# Helical minibinders for a leucine-rich patch on an Actinomycetes protein

An exposed leucine, partway along a target helix, sat at the center of this binding site, with other nonpolar side chains around it and charged ones at the rim. The target was an unannotated protein from an Actinomycetes bacterium, or possibly one domain of it. All structures and binding outcomes described here came from computation, not measurement.

Target sequence: MGNVYGPRQRSEDGVVAAFVDALSHGRAPIVHGNGKQTRDFVYIDDVIDALARSLDRAGGLVINVGTGTATSIADLWAIMAGAAAPVPRTSASRPNDIARIALSPVRARIQLGWSPFTTLEKGLATLR

Starting minibinder, 72 residues: PPNLTRKEYDRLMIRRLEREIRMLRRHIRFLRRALEYLDGVRAIHVRRVLARAKRRLARTKRRLARQKARQA

This is the structural model for those sequences.
């Protein structure tokens, strides 16, 4: 699965939740490395829908659930914080940090009739 | 079409069932973790999906046991 995000996640559960926490406290977030690494952010409702659909199919549970969109950590912050965003604080890159993650939804679309219906903008708006 | 021996076919089926069990366990862990912070209608929906996943896991385990017995 991609990087799953949704409302009420704890800040230790991922970068989206950490950025929500930073916004709620008026802080600049910490970004590991230069923030150019990319992840595939998929909304929790869409993930649950994909899992539900996969249970209706014989042997069809081995499917990557993602949007196929690579979003940089820096772009994620810009989308969430808007024009008045404080500049993130940088820290060292994590060991073994993956530079790019994007999971094609093509197989899920063909096998399940599933699409990631929630855009990143709309999904992130639900967290405010 | 490629002809598989009975033993080759049985091994592929066992690996397929074991892979499905691993994926079902991963999905169940995800759904249980999501329930730690979800509420309302979303939590109701997740509980239903979790119950379905657990039932399928039990069925898949029984299929694996039967498939291993055939190989013996």
């Amino acid at each position: 699965m991609g990087n799953v995000y949704g409302p009420r996640q704890r800040s230790e559960d991922g970068v989206v939740a950490a950025f929500v926490d930073a916004l709620s406290h008026g802080r600049a977030p910490i970004v590991h490395g230069n923030g150019k690494q990319t992840r595939d952010f998929v909304y929790i409702d869409d993930v649950i829908d994909a899992l539900a659909r996969s249970l209706d199919r014989a042997g069809g549970l081995v499917i990557n659930v993602g949007t196929g969109t690579a979003t940089s950590i820096a772009d994620l912050w810009a989308i969430m914080a808007g024009a008045a965003a404080p500049v993130p604080r940088t820290s060292a890159s994590r060991p073994n940090d993956i530079a790019r993650i994007a999971l094609s939804p093509v197989r899920a679309r063909i096998q399940l009739g599933w699409s990631p219906f929630t855009t990143l903008e709309k999904g992130l708006a639900t967290l405010r | 079409p490629p002809n598989l021996t009975r033993k080759e076919y049985d091994r592929l089926m066992i690996r397929r069932l074991e892979r499905e069990i691993r994926m079902l366990r991963r999905h169940i862990r995800f759904l249980r973790r999501a329930l730690e912070y979800l509420d309302g209608v979303r939590a109701i929906h997740v509980r239903r999906v979790l119950a379905r996943a657990k039932r399928r896991l039990a069925r898949t385990k029984r299929r694996l046991a039967r498939q291993k017995a055939r190989q013996a």

The binder met the target with two helices and the loop between them. Each mutant carried two swaps in the binder and was compared with the current lead, initially the starting design.

## The central patch around target Leu51 and Leu55

The first mutant had tyrosine in place of Phe30 and glutamine in place of Arg52. Phe30, on the first helix, had nestled among target Met1, Val4, Ile44, Val47 and Leu51. Arg52, on the second, had lain against target Leu55, hydrogen-bonded to the Ala52 backbone and formed a salt bridge with Asp56. Predicted binding was far weaker, and the binder could not be placed reliably. A hydroxyl in a nonpolar pocket, the loss of a charge pair, or both could have been responsible.

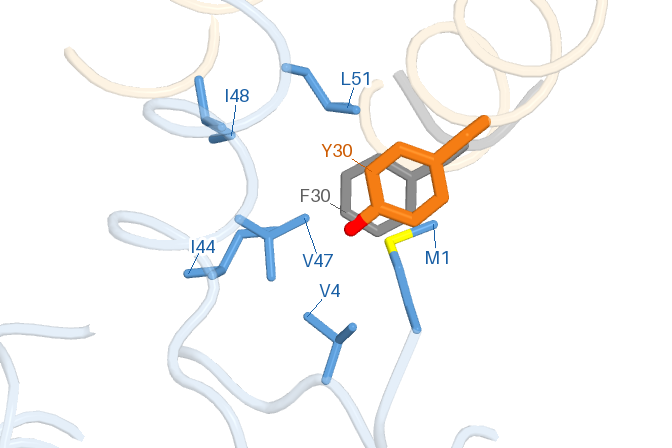
Tyrosine in place of Phe30 among target Met1, Val4, Ile44, Val47 and Leu51, with the old side chain gray, the new one orange and target residues blue. Throughout, dashed lines are the polar contacts of just the one model drawn; the description keeps to bonds found in a majority of the models.

Next came threonine in place of His27, which had touched target Leu51, and leucine in place of Ala53, which had touched target Leu55. This mutant scored below the current lead. Both contacts survived and Leu53 also reached target Leu61, but binder Phe30 lost touch with target Val47 and Leu51. The swaps may have shifted the helices enough to loosen that ring.

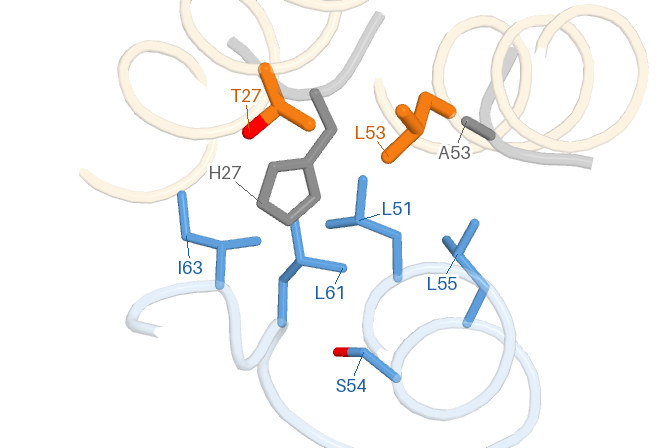
Threonine in place of His27 and leucine in place of Ala53, near target Leu51, Leu55 and Leu61.

Phenylalanine in place of His27, beside target Leu51, was paired with alanine in place of the binder's Ile44, which had no consistent target contact. The pair was predicted to be harmless, without displacing the lead. Phe27 touched target Leu51, Leu61 and Ile63, while Ala44 stayed off the interface. There seemed to be room for a larger nonpolar group at position 27, though the added contacts brought no evident gain.

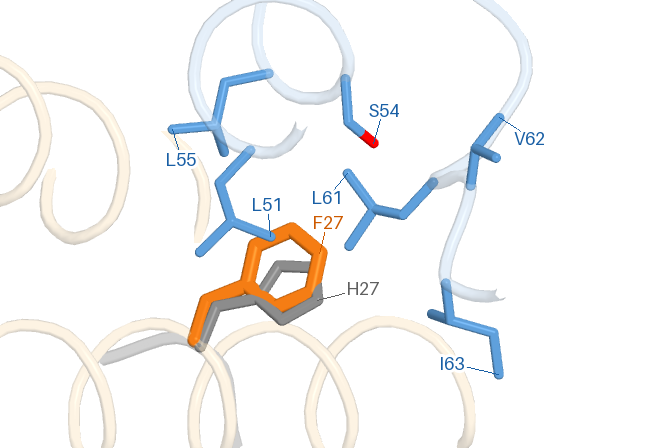
Phenylalanine in place of His27, with target Leu51, Leu55, Leu61 and Ile63.

## The target helix from Asp45 to Asp56

Another mutant put isoleucine in place of Val49, which had rested on target Ala52, and tyrosine in place of Arg52, the partner of target Asp56. Predicted affinity fell sharply. Ile49 kept the valine's contact, and Tyr52 lay on target Leu55 and hydrogen-bonded to its backbone. The missing salt bridge was a plausible cause, although extra bulk at position 49 could not be excluded.

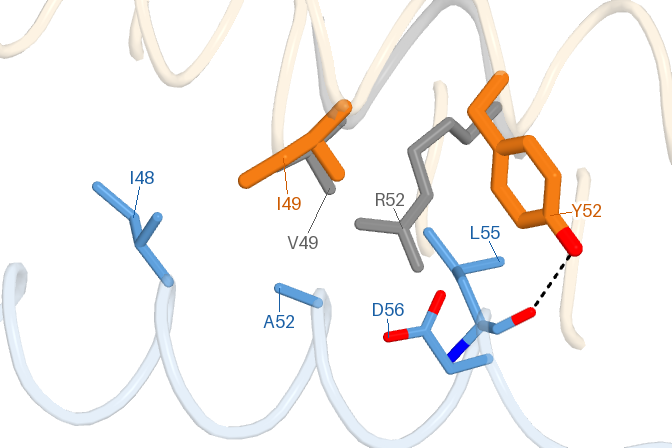
Tyrosine in place of Arg52 and isoleucine in place of Val49, facing target Ile48, Ala52, Leu55 and Asp56.

Lysine in place of Arg52 and lysine in place of Ala53 changed two neighbors that had both touched target Leu55. The result was a much poorer predicted binder, with no dependable bound arrangement. Keeping a positive charge at position 52 was not enough in this pairing. Lysine may have failed to reproduce arginine's hydrogen bonds, or Lys53 may have forced a charge against nonpolar surface.

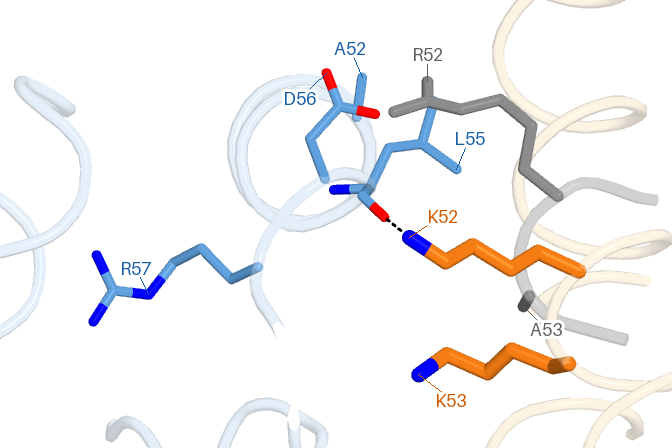
Lysines in place of Arg52 and Ala53, near target Ala52, Leu55, Asp56 and Arg57.

Tyrosine in place of Arg19 came with methionine in place of Arg42. Arg19 had leaned on target Val62, and Arg42 had formed a salt bridge with target Asp45. The swaps were predicted to be very harmful, and the binder's position became uncertain. Methionine could not replace the charge pair, which may have mattered, but the two effects were inseparable.

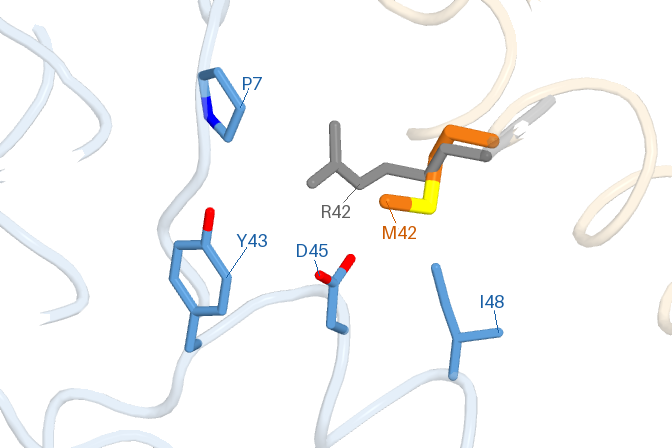
Methionine in place of Arg42, overlaid on the earlier design's pose, with target Pro7, Tyr43, Asp45 and Ile48.

## The Arg8 loop and the adjoining nonpolar surface

Aspartate in place of Tyr37 was combined with threonine in place of Arg52. Tyr37 had covered target Arg8, Gln9 and Ile44 and hydrogen-bonded to Gln9, while Arg52 had paired with target Asp56. Predicted binding was weaker. Asp37 touched target Arg8 and made a backbone hydrogen bond with it, but sat near the negative target Asp13. Thr52 kept only the contact with target Leu55. Charge repulsion, lost ring packing and the absent salt bridge could each have contributed.

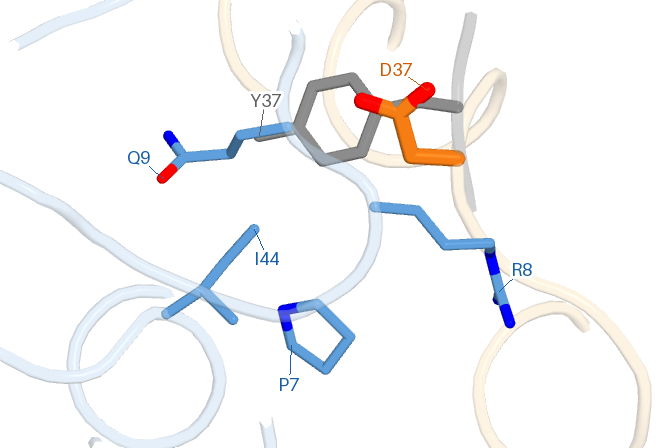
Aspartate in place of Tyr37, beside target Pro7, Arg8, Gln9 and Ile44.

The following mutant had tyrosine in place of His45, which had grazed target Ile48, and isoleucine in place of Val46, which had rested against it. It scored about level with the current lead and was not kept. Both new side chains packed against Ile48, suggesting that more nonpolar bulk there offered little.

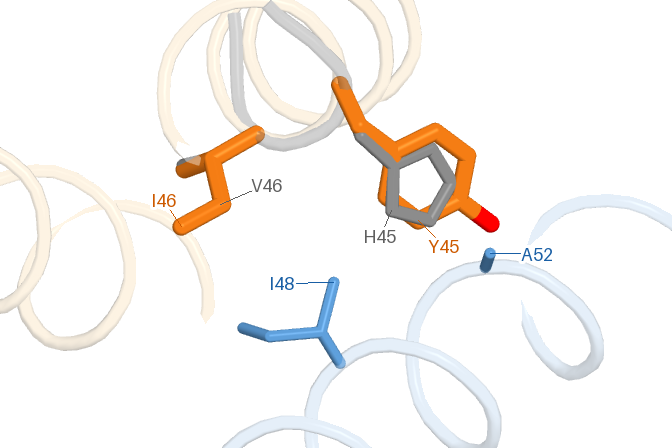
Tyrosine in place of His45 and isoleucine in place of Val46, over target Ile48 and Ala52.

Asparagine in place of Val49 and glutamine in place of Arg52 altered the residues facing target Ala52, Leu55 and Asp56. Predicted affinity fell steeply, and no trustworthy complex emerged. Neutral amides were probably poor substitutes for a nonpolar contact and a salt bridge, though either swap might have dominated.

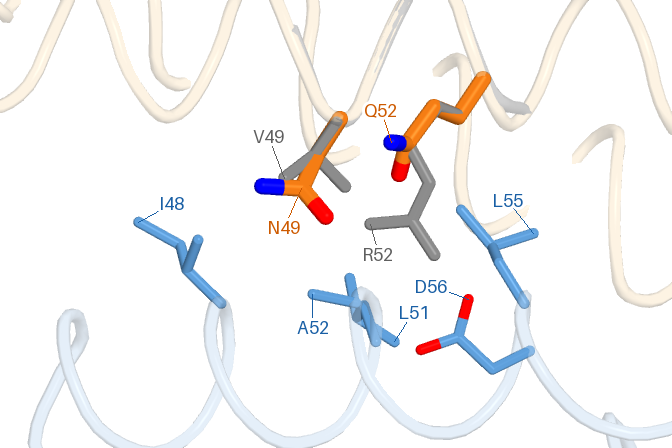
Asparagine in place of Val49 and glutamine in place of Arg52, overlaid on the earlier design's pose, with target Ala52, Leu55 and Asp56.

Alanine in place of Phe30, the ring in the pocket by target Val4 and Val47, accompanied glutamate in place of Val49, the neighbor of target Ala52. This mutant scored far below the current lead, and its placement was unresolved. Alanine would presumably have left the pocket empty, while glutamate would have brought a charge to a nonpolar spot.

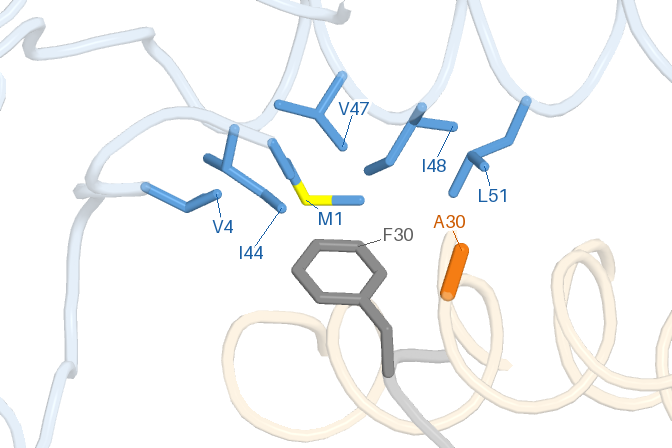
Alanine in place of Phe30, among target Met1, Val4, Ile44, Val47 and Leu51.

Tyrosine in place of Phe30, in that same pocket, was then paired with histidine in place of Arg16, which had only brushed target Gly59. Predicted binding was again far weaker. His16 made no lasting contact, and Tyr30 retained just a glancing one with target Met1. Because Arg16 had been peripheral, the tyrosine was the likelier cause, perhaps because its hydroxyl was costly to bury.

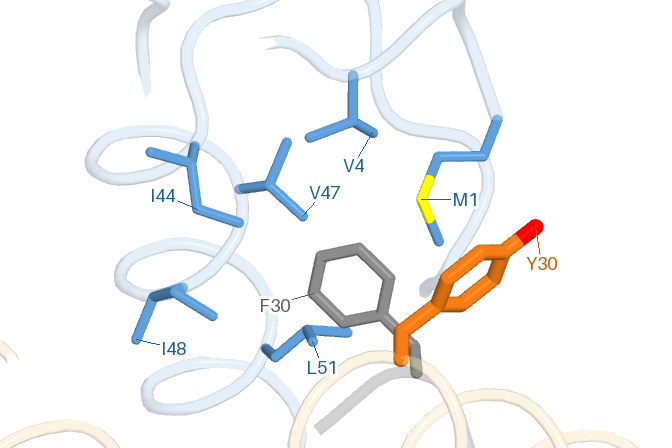
Tyrosine in place of Phe30, with target Met1, Val4, Ile44, Val47, Ile48 and Leu51.

Tryptophan in place of Tyr37 came with arginine in place of His45. The tyrosine had touched target Arg8, Gln9 and Ile44, and the histidine had skimmed target Ile48. Predicted affinity rose, and this mutant became the current lead, carrying both swaps forward. Trp37 gave up the hydrogen bond to target Gln9 but kept the packing and extended it to Gly6 and Pro7. Arg45 lay across target Ile48 and formed a salt bridge with Asp49. Elsewhere, binder Arg42 gained a hydrogen bond to target Tyr43, and binder Arg56 lost one to the target Ser54 backbone. Wider coverage of the loop, the new charge pair, or both could have explained the gain.

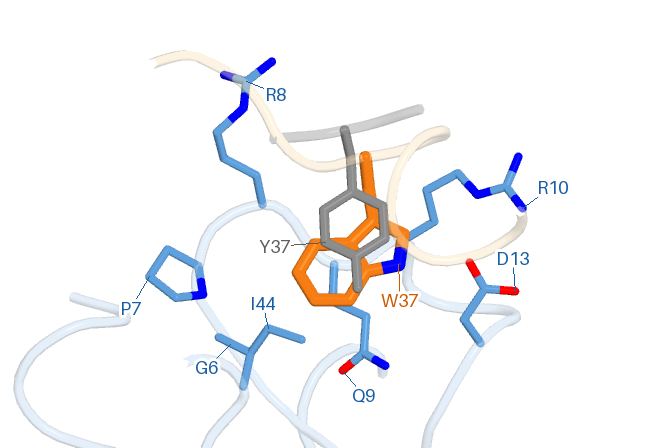
Tryptophan in place of Tyr37, beside target Gly6, Pro7, Arg8, Gln9 and Ile44.

## Target Leu55 and the loop through Leu61

In the new lead, glutamate went in place of Arg19 and phenylalanine in place of Arg56. Arg19 had only grazed target Val62, whereas Arg56 had lain on target Leu55 and hydrogen-bonded to the backbones of Leu55 and Arg57. The pair was predicted to be harmful. Glu19 remained marginal, and Phe56 touched target Leu55 and Gly60 without any hydrogen bonds. Exposed backbone at the end of the target helix probably suited a hydrogen-bond donor better, though the charge reversal at position 19 might also have counted.

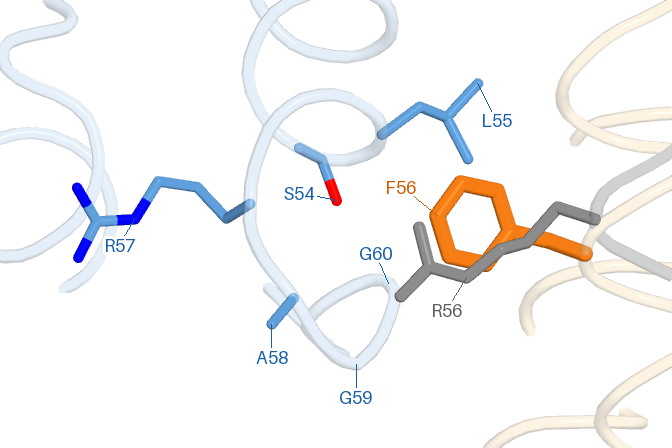
Phenylalanine in place of Arg56, near target Ser54, Leu55, Arg57 and Gly60.

Tyrosine in place of Phe30 and serine in place of Arg56 changed the pocket ring and that same backbone-binding arginine. This was a far poorer predicted binder. Tyr30 touched only target Val4 and Ile44, and Ser56 scarcely reached target Leu55. Tyrosine again appeared unable to seat fully, and serine was probably too short to reach the target backbone.

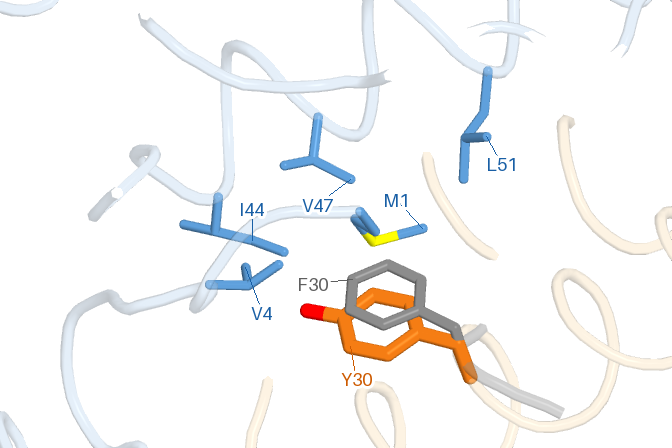
Tyrosine in place of Phe30, near target Met1, Val4, Ile44, Val47 and Leu51.

Glutamine in place of Trp37, which had covered the target's Arg8 loop, was joined by tyrosine in place of Arg52, which had engaged target Leu55 and Asp56. The mutant scored far below the current lead. Gln37 only skimmed the loop, and Tyr52 held target Leu55 and its backbone without a salt bridge. Binder Glu36 also lost a salt bridge with target Arg10, and binder Leu38 left target Ile44. Two separate parts of the interface seemed to have loosened together.

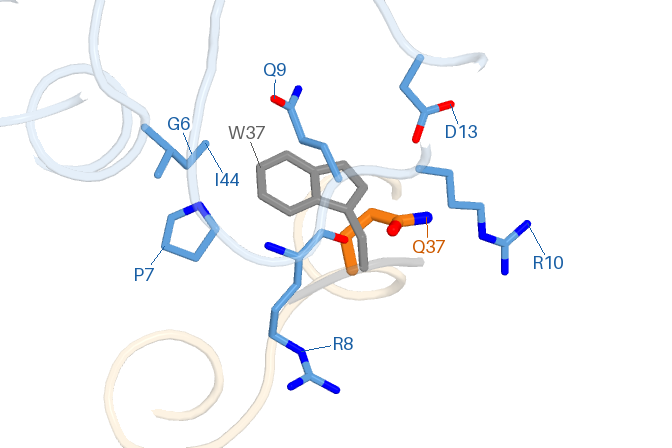
Glutamine in place of Trp37, with target Arg8, Gln9, Arg10, Asp13 and Ile44.

Glutamate in place of Met23 was paired with methionine in place of His27. Met23 had made only faint contact with target Leu61, and His27 had rested on target Leu51. Predicted binding was stronger, so both swaps passed into the current lead. Glu23 lay against target Leu61 and Ile63, and Met27 spanned target Leu51, Leu55 and Leu61. Binder Glu20, Leu24 and Arg56 also settled against target Leu61. Flexible methionine may have fitted the leucine cluster well, but phenylalanine had added contacts there without a gain, and Glu23 could have shared the credit.

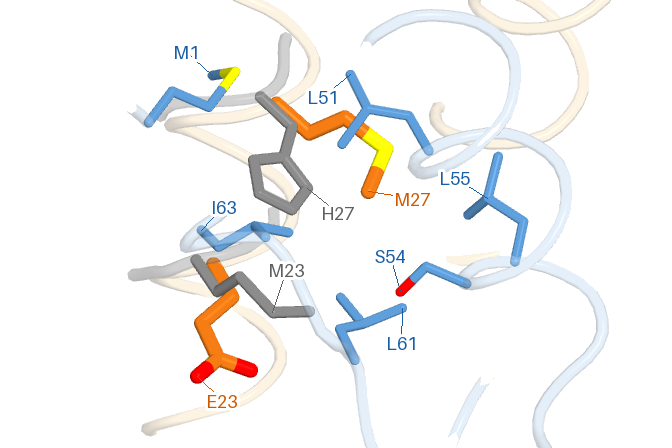
Methionine in place of His27 and glutamate in place of Met23, facing target Leu51, Leu55, Leu61 and Ile63.

## The rim at target Arg8 and Ile63

Aspartate in place of Glu20 came with asparagine in place of Asp39. Glu20 had touched target Leu61, and Asp39, in the binder's loop, had formed a salt bridge with target Arg8. Predicted affinity was essentially unchanged, and the lead stood. Asp20 just brushed target Gly60 and Leu61, binder Met27 lost its Leu61 contact, and Asn39 stayed against Arg8 without the charge pair. That salt bridge may have been worth little, as is common for those exposed to water.

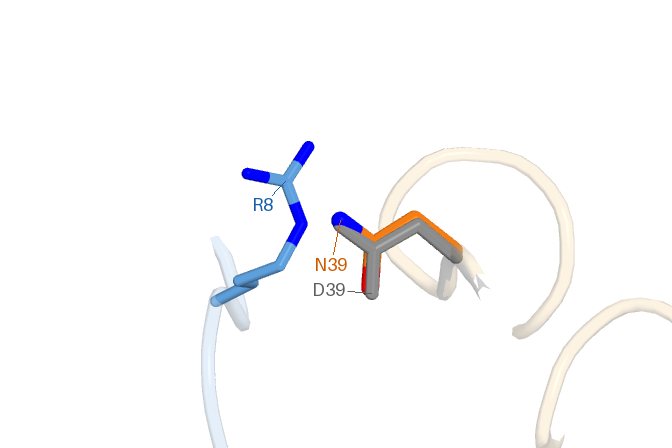
Asparagine in place of Asp39, beside target Arg8.

Lysine in place of Arg26, which had rested on target Ile63, accompanied serine in place of Val46, which had rested on target Ile48. The swaps were predicted to be harmless but were not adopted. Lys26 kept its contact, presumably through its similar hydrocarbon stem, while Ser46 hardly reached Ile48. Position 46 therefore appeared tolerant, having accepted both isoleucine and serine.

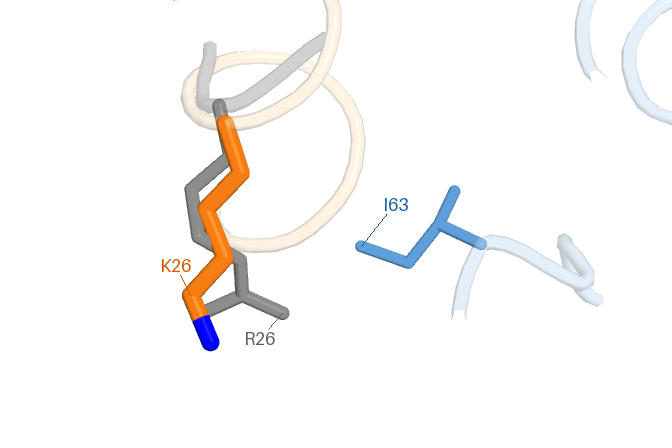
Lysine in place of Arg26, beside target Ile63.

## The whole interface

The best design had glutamate in place of Met23, methionine in place of His27, tryptophan in place of Tyr37 and arginine in place of His45. It was a far better predicted binder than the starting design, and its interface was modelled with confidence.

Final sequence: PPNLTRKEYDRLMIRRLEREIRELRRMIRFLRRALEWLDGVRAIRVRRVLARAKRRLARTKRRLARQKARQA

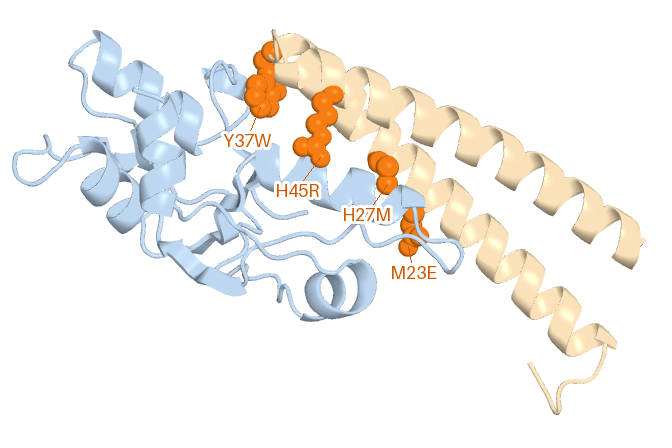
The whole final complex, with the target pale blue, the binder pale orange and the side chains that differ from the start as orange spheres.

Because swaps always came in pairs, preferences at single positions remained inferences. At the center, the predictions favored phenylalanine at binder position 30 for the nonpolar pocket, and methionine at 27, together with glutamate at 23, over the target's leucine cluster. The small nonpolar Val49 and Ala53 of the binder were never improved upon. At the target's Arg8 loop, the preference was for a broad aromatic side chain at 37, with tryptophan in the best design.

Along the second binder helix, the predictions favored arginines at 42, 45 and 52 to meet target Asp45, Asp49 and Asp56, and another at 56 to hydrogen-bond with the target backbone. Binder positions 20, 26, 39 and 46 tolerated the modest changes tried. The predictions disfavored mutants that added a hydroxyl or removed the ring at 30, put a smaller polar residue at 37, placed polar or charged groups at 49 or 53, or gave up the arginine at 42, 52 or 56.